Biochemist: The target is an HMA domain-containing protein from a Verrucomicrobiota bacterium: MKRTLFSIAVLLAFALAGCRREDVRTLTLELPGISPQETNKISAALSPYSGVKKDSFRWDFARGTLTLAYDSMQIAGANIRMAIEETGVRVVWPKKTEKRAGH

The starting nanobody, numbered sequentially like the target, is: QVQLQESGGGLVQAGGSLRLSCAASGSVSSIEIAGWYRQAPGKLRELVAAISNKGRTLYADSVKGRFTISRDNAKNTVYLQMNSLKAEDTAVYYCNALIREGGGNKDYWGQGTQVTVSS

A model of the two together, with the target as the first chain:
Amino acid sequence: MKRTLFSIAVLLAFALAGCRREDVRTLTLELPGISPQETNKISAALSPYSGVKKDSFRWDFARGTLTLAYDSMQIAGANIRMAIEETGVRVVWPKKTEKRAGH
Amino acid sequence: QVQLQESGGGLVQAGGSLRLSCAASGSVSSIEIAGWYRQAPGKLRELVAAISNKGRTLYADSVKGRFTISRDNAKNTVYLQMNSLKAEDTAVYYCNALIREGGGNKDYWGQGTQVTVSS
């Protein structure tokens, strides 16, 4: 499509706007007991966040996980987690208890 | 279109307190989620605290019970009250806000403010 060669104009715009770049990261969230019926609720909650790559969603209902890509220059992972939690879906952040084994 | 301005950092003795402020200015319709991150020399940036537009909060385990995040929606300002400060809290603290704009939401970062805790 049109993403083939915007190199000159896009680079100049980023230089003028303070070097606006992507920093794409992958996030895997544990959503215990998540069902296929709840995927639309989560997708709708994340739709306002243009930094979330909605085409990247990978659901694993057997493990109860969602894996997604996001641009950390547009949204932080904590914001994604909170947005999902605001729908009422429980999100488990991996391994705090293992990192704090004596607790 | 939006700028985040942090303030309130500085040098403080262990056991002391600081209050960080982050004011959003410009074309702000609403702050959807805001937070504080910190980065110490030689370490990765880490979450400290986050707060949603409905008041839900999230804290890193290392600061729970000592730090409090809050927000004033009328002033588009987010606060971090830092009590019982420890040497390991020494870092540059960055404000982050996901701000609703006409074309969608955008994630903004402040320039950072230095917090130094002396023993």
């Amino acid at each position: 499509m049109k993403r083939t060669l915007f190199s000159i104009a896009v680079l100049l715009a980023f230089a003028l706007a303070g070097c606006r770049r992507e920093d794409v990261r992958t996030l895997t969230l544990e959503l215990p007991g998540i069902s296929p019926q709840e995927t639309n609720k989560i997708s709708a909650a994340l739709s306002p966040y243009s930094g979330v790559k909605k085409d990247s969603f990978r659901w694993d209902f057997a493990r109860g996980t969602l894996t997604l890509a996001y641009d950390s220059m547009q949204i932080a992972g904590a914001n994604i987690r909170m947005a999902i939690e605001e729908t009422g879906v429980r999100v488990v952040w991996p391994k705090k208890t293992e990192k704090r084994a004596g607790h | 279109q939006v700028q985040l301005q942090e303030s309130g950092g500085g040098l403080v003795q262990a056991g002391g307190s600081l209050r960080l402020s982050c004011a959003a200015s410009g074309s702000v319709s609403s702050i959807e989620i805001a937070g504080w991150y910190r980065q110490a020399p030689g370490k990765l940036r880490e979450l400290v605290a986050a707060i949603s537009n409905k008041g839900r909060t999230l804290y890193a385990d290392s600061v729970k019970g000592r730090f409090t995040i809050s927000r004033d929606n009328a002033k588009n300002t987010v606060y971090l009250q830092m009590n019982s400060l420890k040497a390991e809290d020494t870092a540059v603290y960055y404000c982050n806000a996901l701000i609703r704009e006409g074309g969608g939401n955008k994630d903004y970062w402040g320039q950072g403010t230095q917090v130094t805790v002396s023993s």

Structural biologist: Every structure and binding outcome here is computed rather than measured.

Biochemist: What happens when the nanobody's Leu98 goes to Phe and Asp107 to Thr, both in CDR3?

Structural biologist: The starting design has no reliable placement on the target, so the old contacts are unknown. Predicted binding is weaker. The mutant cannot be placed either, leaving no structural explanation.

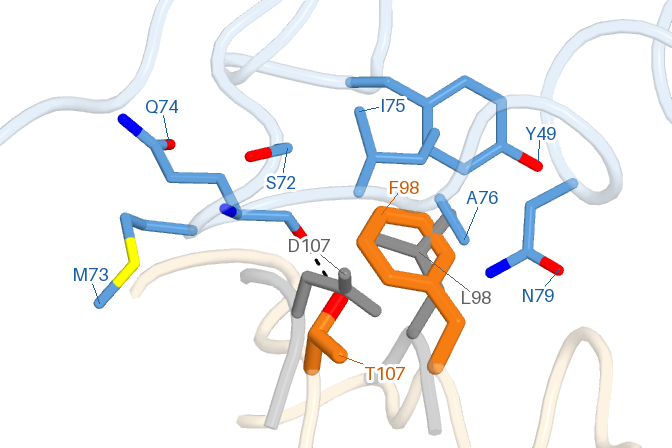
Asp107 to Thr and Leu98 to Phe, with old side chains gray, new ones orange, and target residues, including Tyr49, Gln74 and Asn79, blue. Each close-up shows one of several predicted models, with close polar atoms joined by dashes; the text counts only contacts that most of the models share.

Biochemist: Back on the starting design, what about Ser52 to Asn in CDR2 and Gly104 to Lys in CDR3?

Structural biologist: Again, the old residues have no assignable partners. The calculation disfavors the pair, and the pose remains too uncertain to say why.

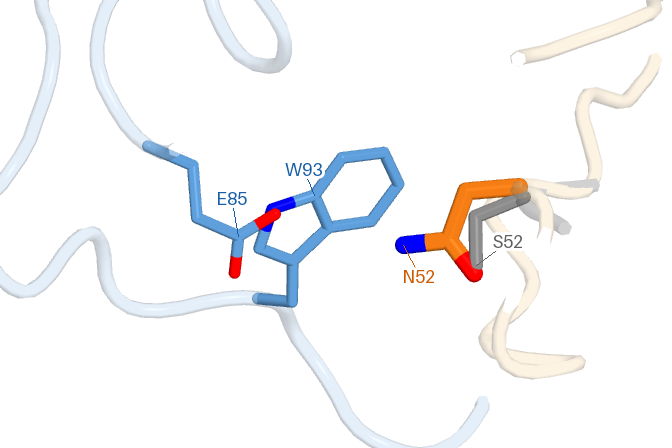
Ser52 to Asn near target Glu85 and Trp93, with the old binder laid onto the new pose.

Biochemist: And Leu58 to Arg in CDR2, with Asn105 to Ala in CDR3?

Structural biologist: Their original contacts are also unknown. Predicted affinity increases greatly, making this the running best. In a now defined pose, Arg58 forms a salt bridge with the target's helical Glu85 and rests against its Trp93. Ala105 touches target Tyr49 and makes a backbone hydrogen bond with Pro48 in the same loop. Arginine plausibly supplies a complementary charge that leucine lacks, while small alanine may let the backbones approach, but neither mutation can be credited alone.

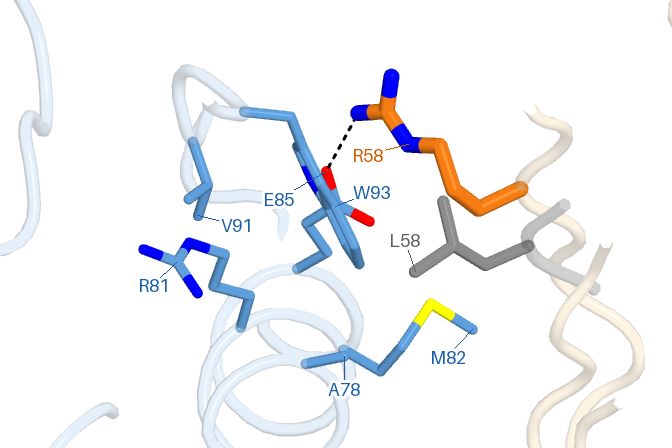
Leu58 to Arg beside target Met82, Glu85 and Trp93.

Biochemist: Carrying both forward, how do Ala50 to Trp and Arg58 to Ile fare in CDR2?

Structural biologist: Ala50 lies against target Met82, and Arg58 engages Glu85 and Trp93. This mutant is expected to be a far weaker binder. It has no dependable pose. Tryptophan may crowd a space suited to alanine, and isoleucine cannot form the salt bridge.

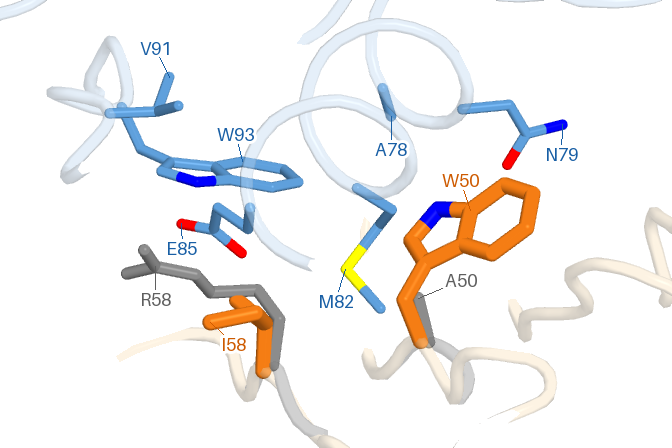
Arg58 to Ile and Ala50 to Trp, laid onto the earlier design's pose, near target Met82, Glu85 and Trp93.

Biochemist: What about Arg100 to Leu and Lys106 to Gln in CDR3?

Structural biologist: In the running best, they touch target Pro48 and Gln74, respectively. Predicted binding is much weaker. Neither replacement holds a steady contact, and binder Leu98 loses target Asn79, although binder Leu47 gains target Ala78. The long, positively charged originals may reach these loops better.

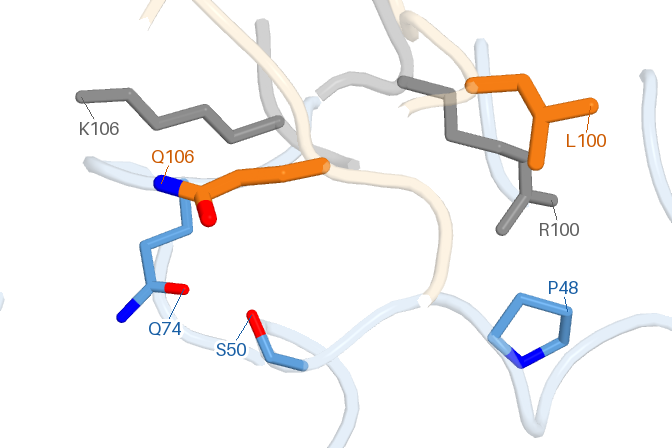
Lys106 to Gln and Arg100 to Leu, with target Pro48, Ser50 and Gln74.

Biochemist: Suppose Leu98 goes to Met and Asp107 to Asn?

Structural biologist: Leu98 sits against target Tyr49, Ile75 and Asn79. Asp107 touches target Gln74 and Ile75, and hydrogen-bonds to Asn79 and the backbones of Gln74 and Ala76. Predicted affinity decreases sharply. The pose shifts: Met98 keeps only Tyr49, while Asn107 touches Tyr49 and bonds to Asn79. Binder Arg100 and Ala105 both lose target Pro48. New contacts with target Ala76 and Ala78 apparently cannot offset the looser hold on both loops.

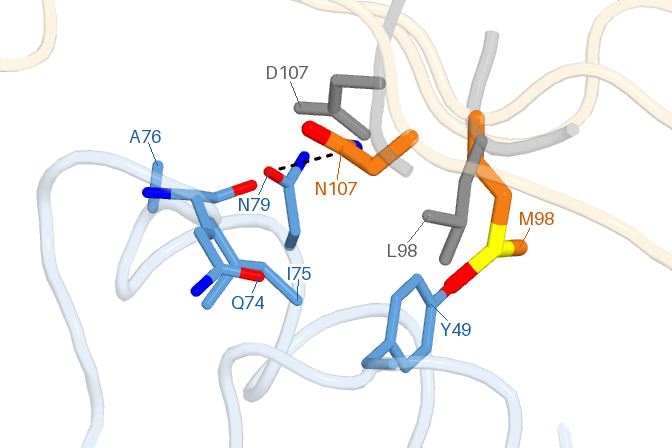
Asp107 to Asn and Leu98 to Met, with target Tyr49, Gln74, Ile75 and Asn79.

Biochemist: And Leu98 to Asn with Asp107 to Met?

Structural biologist: The same contacts are at stake, with target Tyr49, Gln74 through Ala76, and Asn79. Predicted binding is stronger, and this becomes the running best. Asn98 keeps Tyr49 and hydrogen-bonds to Asn79 and the Gln74 backbone. Met107 lies along target Met73, Gln74 and Ile75, preserving the backbone pairing with Gln74. Binder Glu32 and Ile33 gain Tyr49, and binder Ala105 gains a backbone bond with target Ser50, though binder Asn96 loses its bond to Asn79. The mutated positions seem to trade jobs, with 98 taking over polar bonding while 107 covers a partly hydrophobic loop.

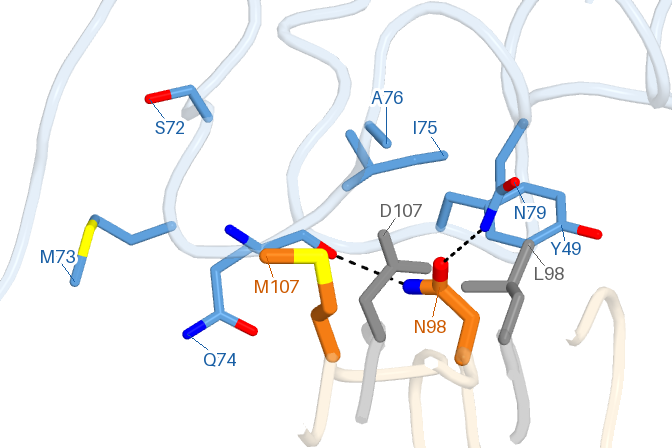
Asp107 to Met and Leu98 to Asn, with target Tyr49, Met73, Gln74, Ile75 and Asn79.

Biochemist: With that pair kept too, what do Ile33 to Leu in CDR1 and Ala105 to Ser do?

Structural biologist: Ile33 touches target Tyr49, Asn79, Met82 and Ala83, while Ala105 holds the target's Pro48 to Ser50 stretch. The calculation disfavors this mutant. Leu33 loses Met82 and Ala83, Ser105 retains only packing against Tyr49, and binder Met107 loses its hydrogen bonds to target Gln74. Other binder residues pick up Met82, but the original shapes probably fit better.

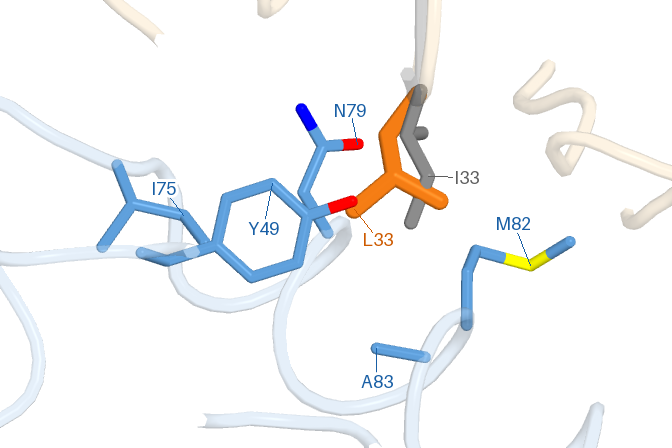
Ile33 to Leu among target Tyr49, Asn79, Met82 and Ala83.

Biochemist: How about Arg100 to Val with Lys106 to Leu?

Structural biologist: Arg100 contacts target Pro48, whereas Lys106 now only grazes target Ser50 and Gln74. Predicted affinity decreases. Leu106 stays just as peripheral, and Val100 loses Pro48, perhaps because it is too short. Binder Ala105 and Met107 each lose a hydrogen bond, suggesting that the disturbance spreads along CDR3.

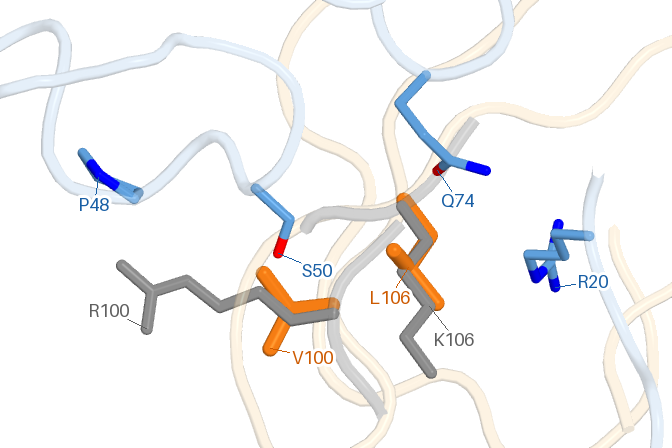
Lys106 to Leu and Arg100 to Val, with target Pro48, Ser50 and Gln74.

Biochemist: What if Lys106 to Leu comes with Asn96 to Thr, also in CDR3?

Structural biologist: Both originals make only glancing contact, Asn96 with target Asn79 and Lys106 with Ser50 and Gln74. Predicted binding is far weaker than for the running best. Thr96 has no lasting partner, while Leu106 settles against Gln74. The same bonds from Ala105 and Met107 disappear as in the other Leu106 mutant, so lysine may help shape CDR3. The contacts do not explain the size of the drop.

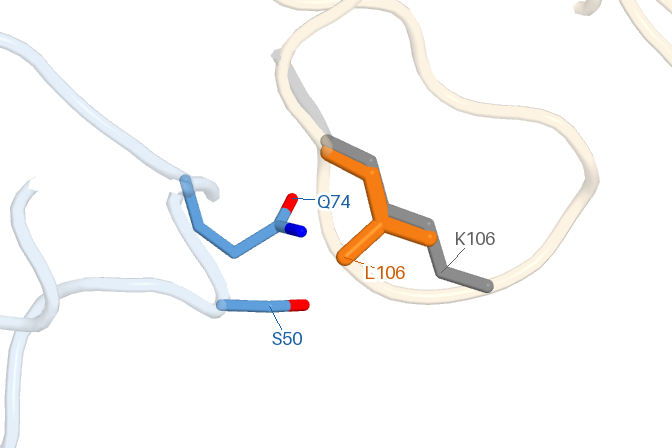
Lys106 to Leu beside target Ser50 and Gln74.

Biochemist: What comes of Ile33 to Thr and Ser52 to Thr?

Structural biologist: Ile33 spans target Tyr49 and the helical Asn79, Met82 and Ala83. Ser52 touches and hydrogen-bonds to target Glu86. The mutant is strongly disfavored by the calculation. Yet Thr33 hydrogen-bonds to Tyr49, Thr52 keeps Glu86 and adds Met82, and binder Asn96 bonds to Asn79 again. Thr33 does lose Ala83, so hydrophobic fit may matter more than added hydrogen bonds, though that is only a partial explanation.

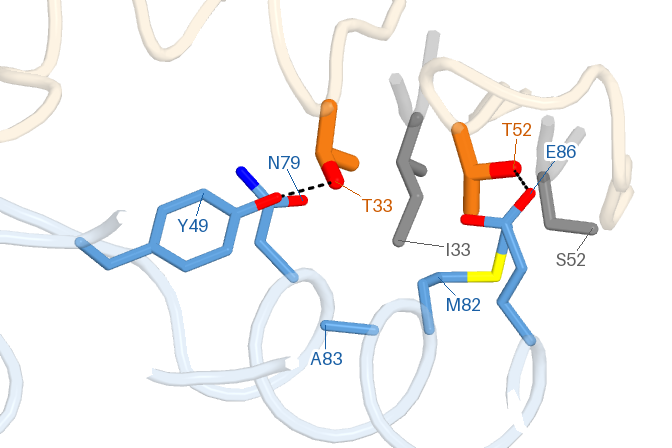
Ile33 to Thr and Ser52 to Thr, with target Tyr49, Met82, Ala83 and Glu86.

Biochemist: And Ile33 to Tyr with Ser52 to Pro?

Structural biologist: Again, Ile33 starts between the target's Tyr49 and its helix, with Ser52 bonded to Glu86. Predicted affinity decreases greatly. Tyr33 meets target Ala78, Asn79 and Met82 but misses Tyr49, and Pro52 touches only Met82. Binder Lys54, Arg56 and Arg100 lose target Glu86, Glu85 and Pro48, respectively. Tyrosine may be too bulky, while proline lacks serine's hydroxyl and could distort CDR2.

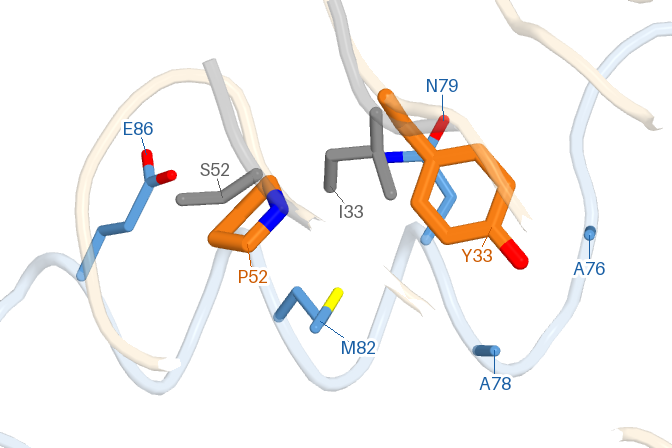
Ile33 to Tyr and Ser52 to Pro near target Asn79, Met82 and Glu86, with the old binder laid onto the new pose.

Biochemist: How do Asn98 to Ser and Met107 to Val compare with the running best?

Structural biologist: Asn98 links target Tyr49, Gln74 and Asn79, and Met107 covers Met73 through Ile75. The result is expected to be a much weaker binder. In a shifted pose, Ser98 touches and bonds to Tyr49 alone. Val107 meets Tyr49, Ile75 and Asn79 without pairing with Gln74, and the binder's Glu32 and Ile33 lose Tyr49. The shorter side chains probably cannot span the original site.

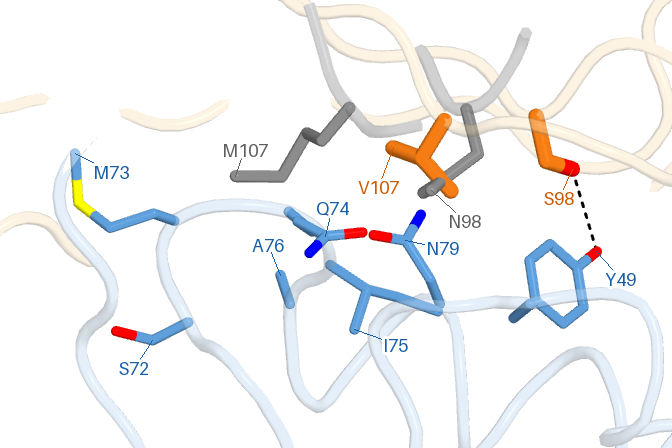
Met107 to Val and Asn98 to Ser, with target Tyr49, Met73, Gln74, Ile75 and Asn79.

Biochemist: What about Ile51 to Asp in CDR2, with Met107 to Tyr?

Structural biologist: Ile51 only brushes target Met82, while Met107 lies along the target's Gln74 loop. Predicted binding is far weaker, and no trustworthy pose emerges. Position 51 usually faces a nanobody's core, where a charge would be costly, and rigid tyrosine may fit the loop poorly, but both ideas are conjecture.

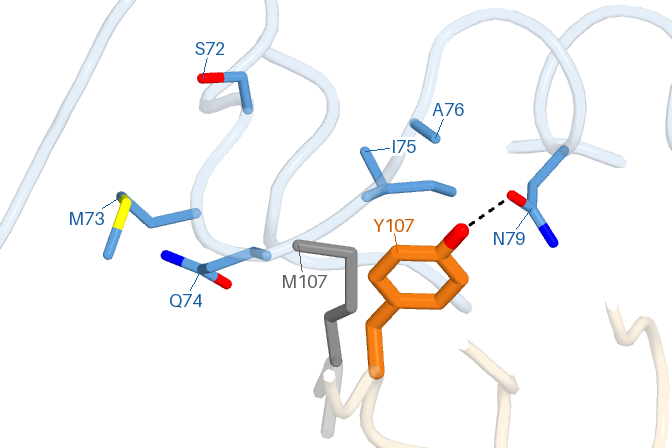
Met107 to Tyr near target Met73, Gln74 and Ile75.

Biochemist: Suppose Asn98 goes to Gly and Gly104 to Phe?

Structural biologist: Asn98 touches target Tyr49 and bonds to Gln74 and Asn79, while Gly104 skims target Pro48 and Ser50. The calculation heavily disfavors the pair. Gly98 holds no consistent contact. Phe104 leans on Pro48, but binder Arg100 loses that residue and binder Ala50 loses target Met82. Added packing, including against target Ala76 and Ala78, seems a poor substitute for asparagine's bonds.

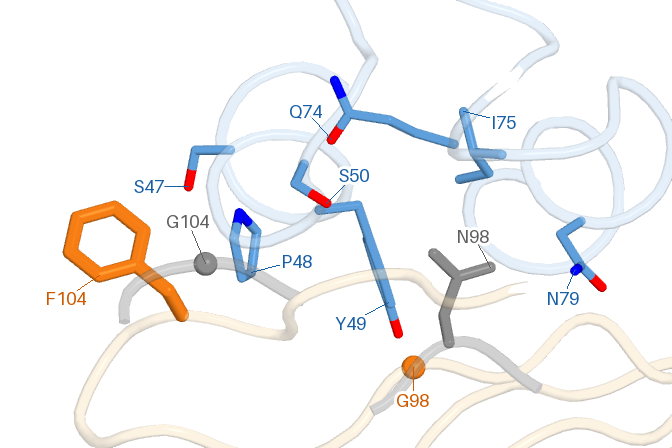
Asn98 to Gly and Gly104 to Phe, with target Pro48, Tyr49, Gln74 and Asn79.

Biochemist: And Arg100 to Lys with Ala105 to Gly?

Structural biologist: Arg100 rests on target Pro48, and Ala105 touches target Tyr49 while bonding to the Pro48 and Ser50 backbones. Predicted affinity decreases steeply. Lys100 finds no stable partner, Gly105 keeps only the Pro48 bond, and binder Met107 loses its hydrogen bonds to target Gln74. Positive charge alone may not suffice at 100, and glycine may leave the loop too flexible.

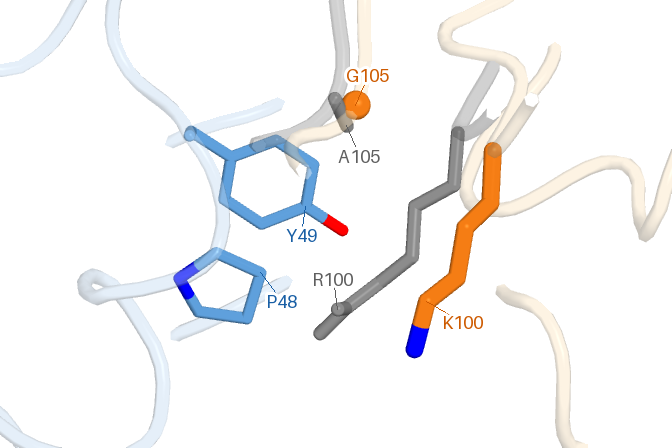
Ala105 to Gly and Arg100 to Lys beside target Pro48 and Tyr49.

Biochemist: Which design is best overall?

Structural biologist: The one combining Leu58 to Arg, Leu98 to Asn, Asn105 to Ala and Asp107 to Met. Its interface is confidently modelled, and its predicted binding is far stronger than the starting design's.

Its sequence is: QVQLQESGGGLVQAGGSLRLSCAASGSVSSIEIAGWYRQAPGKLRELVAAISNKGRTRYADSVKGRFTISRDNAKNTVYLQMNSLKAEDTAVYYCNANIREGGGAKMYWGQGTQVTVSS

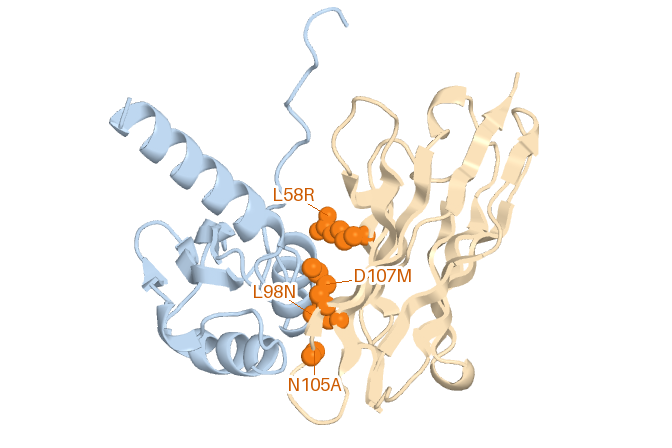
The whole final complex, with the target pale blue, the binder pale orange, and side chains that differ from the start as orange spheres.

Biochemist: So what does this target want from a binder?

Structural biologist: The predictions favor a CDR3 that holds two target loops. Small Ala105 pairs its backbone with target Pro48 and Ser50, alongside long Arg100. Flexible, hydrophobic Met107 covers target Met73 through Ile75, while the amide of Asn98 bridges target Gln74 and Asn79.

Along the target's helix, they favor branched, hydrophobic Ile33 between Tyr49 and Met82, small Ala50 against Met82, and the Ser52 hydroxyl at Glu86. The binder's basic Lys54 and Arg56 lie against the acidic Glu86 and Glu85. Its Arg58 rests on target Trp93, although the earlier salt bridge is not evident in the final model.

Because mutations come in pairs, these individual preferences are inferences. The calculations disfavor mutants that add bulk at binder position 50, reshape 33, shrink 98 and 107, or replace Arg100 or Lys106. They also repeatedly disfavor giving up backbone hydrogen bonds to the target's loops, even when new contacts appear elsewhere.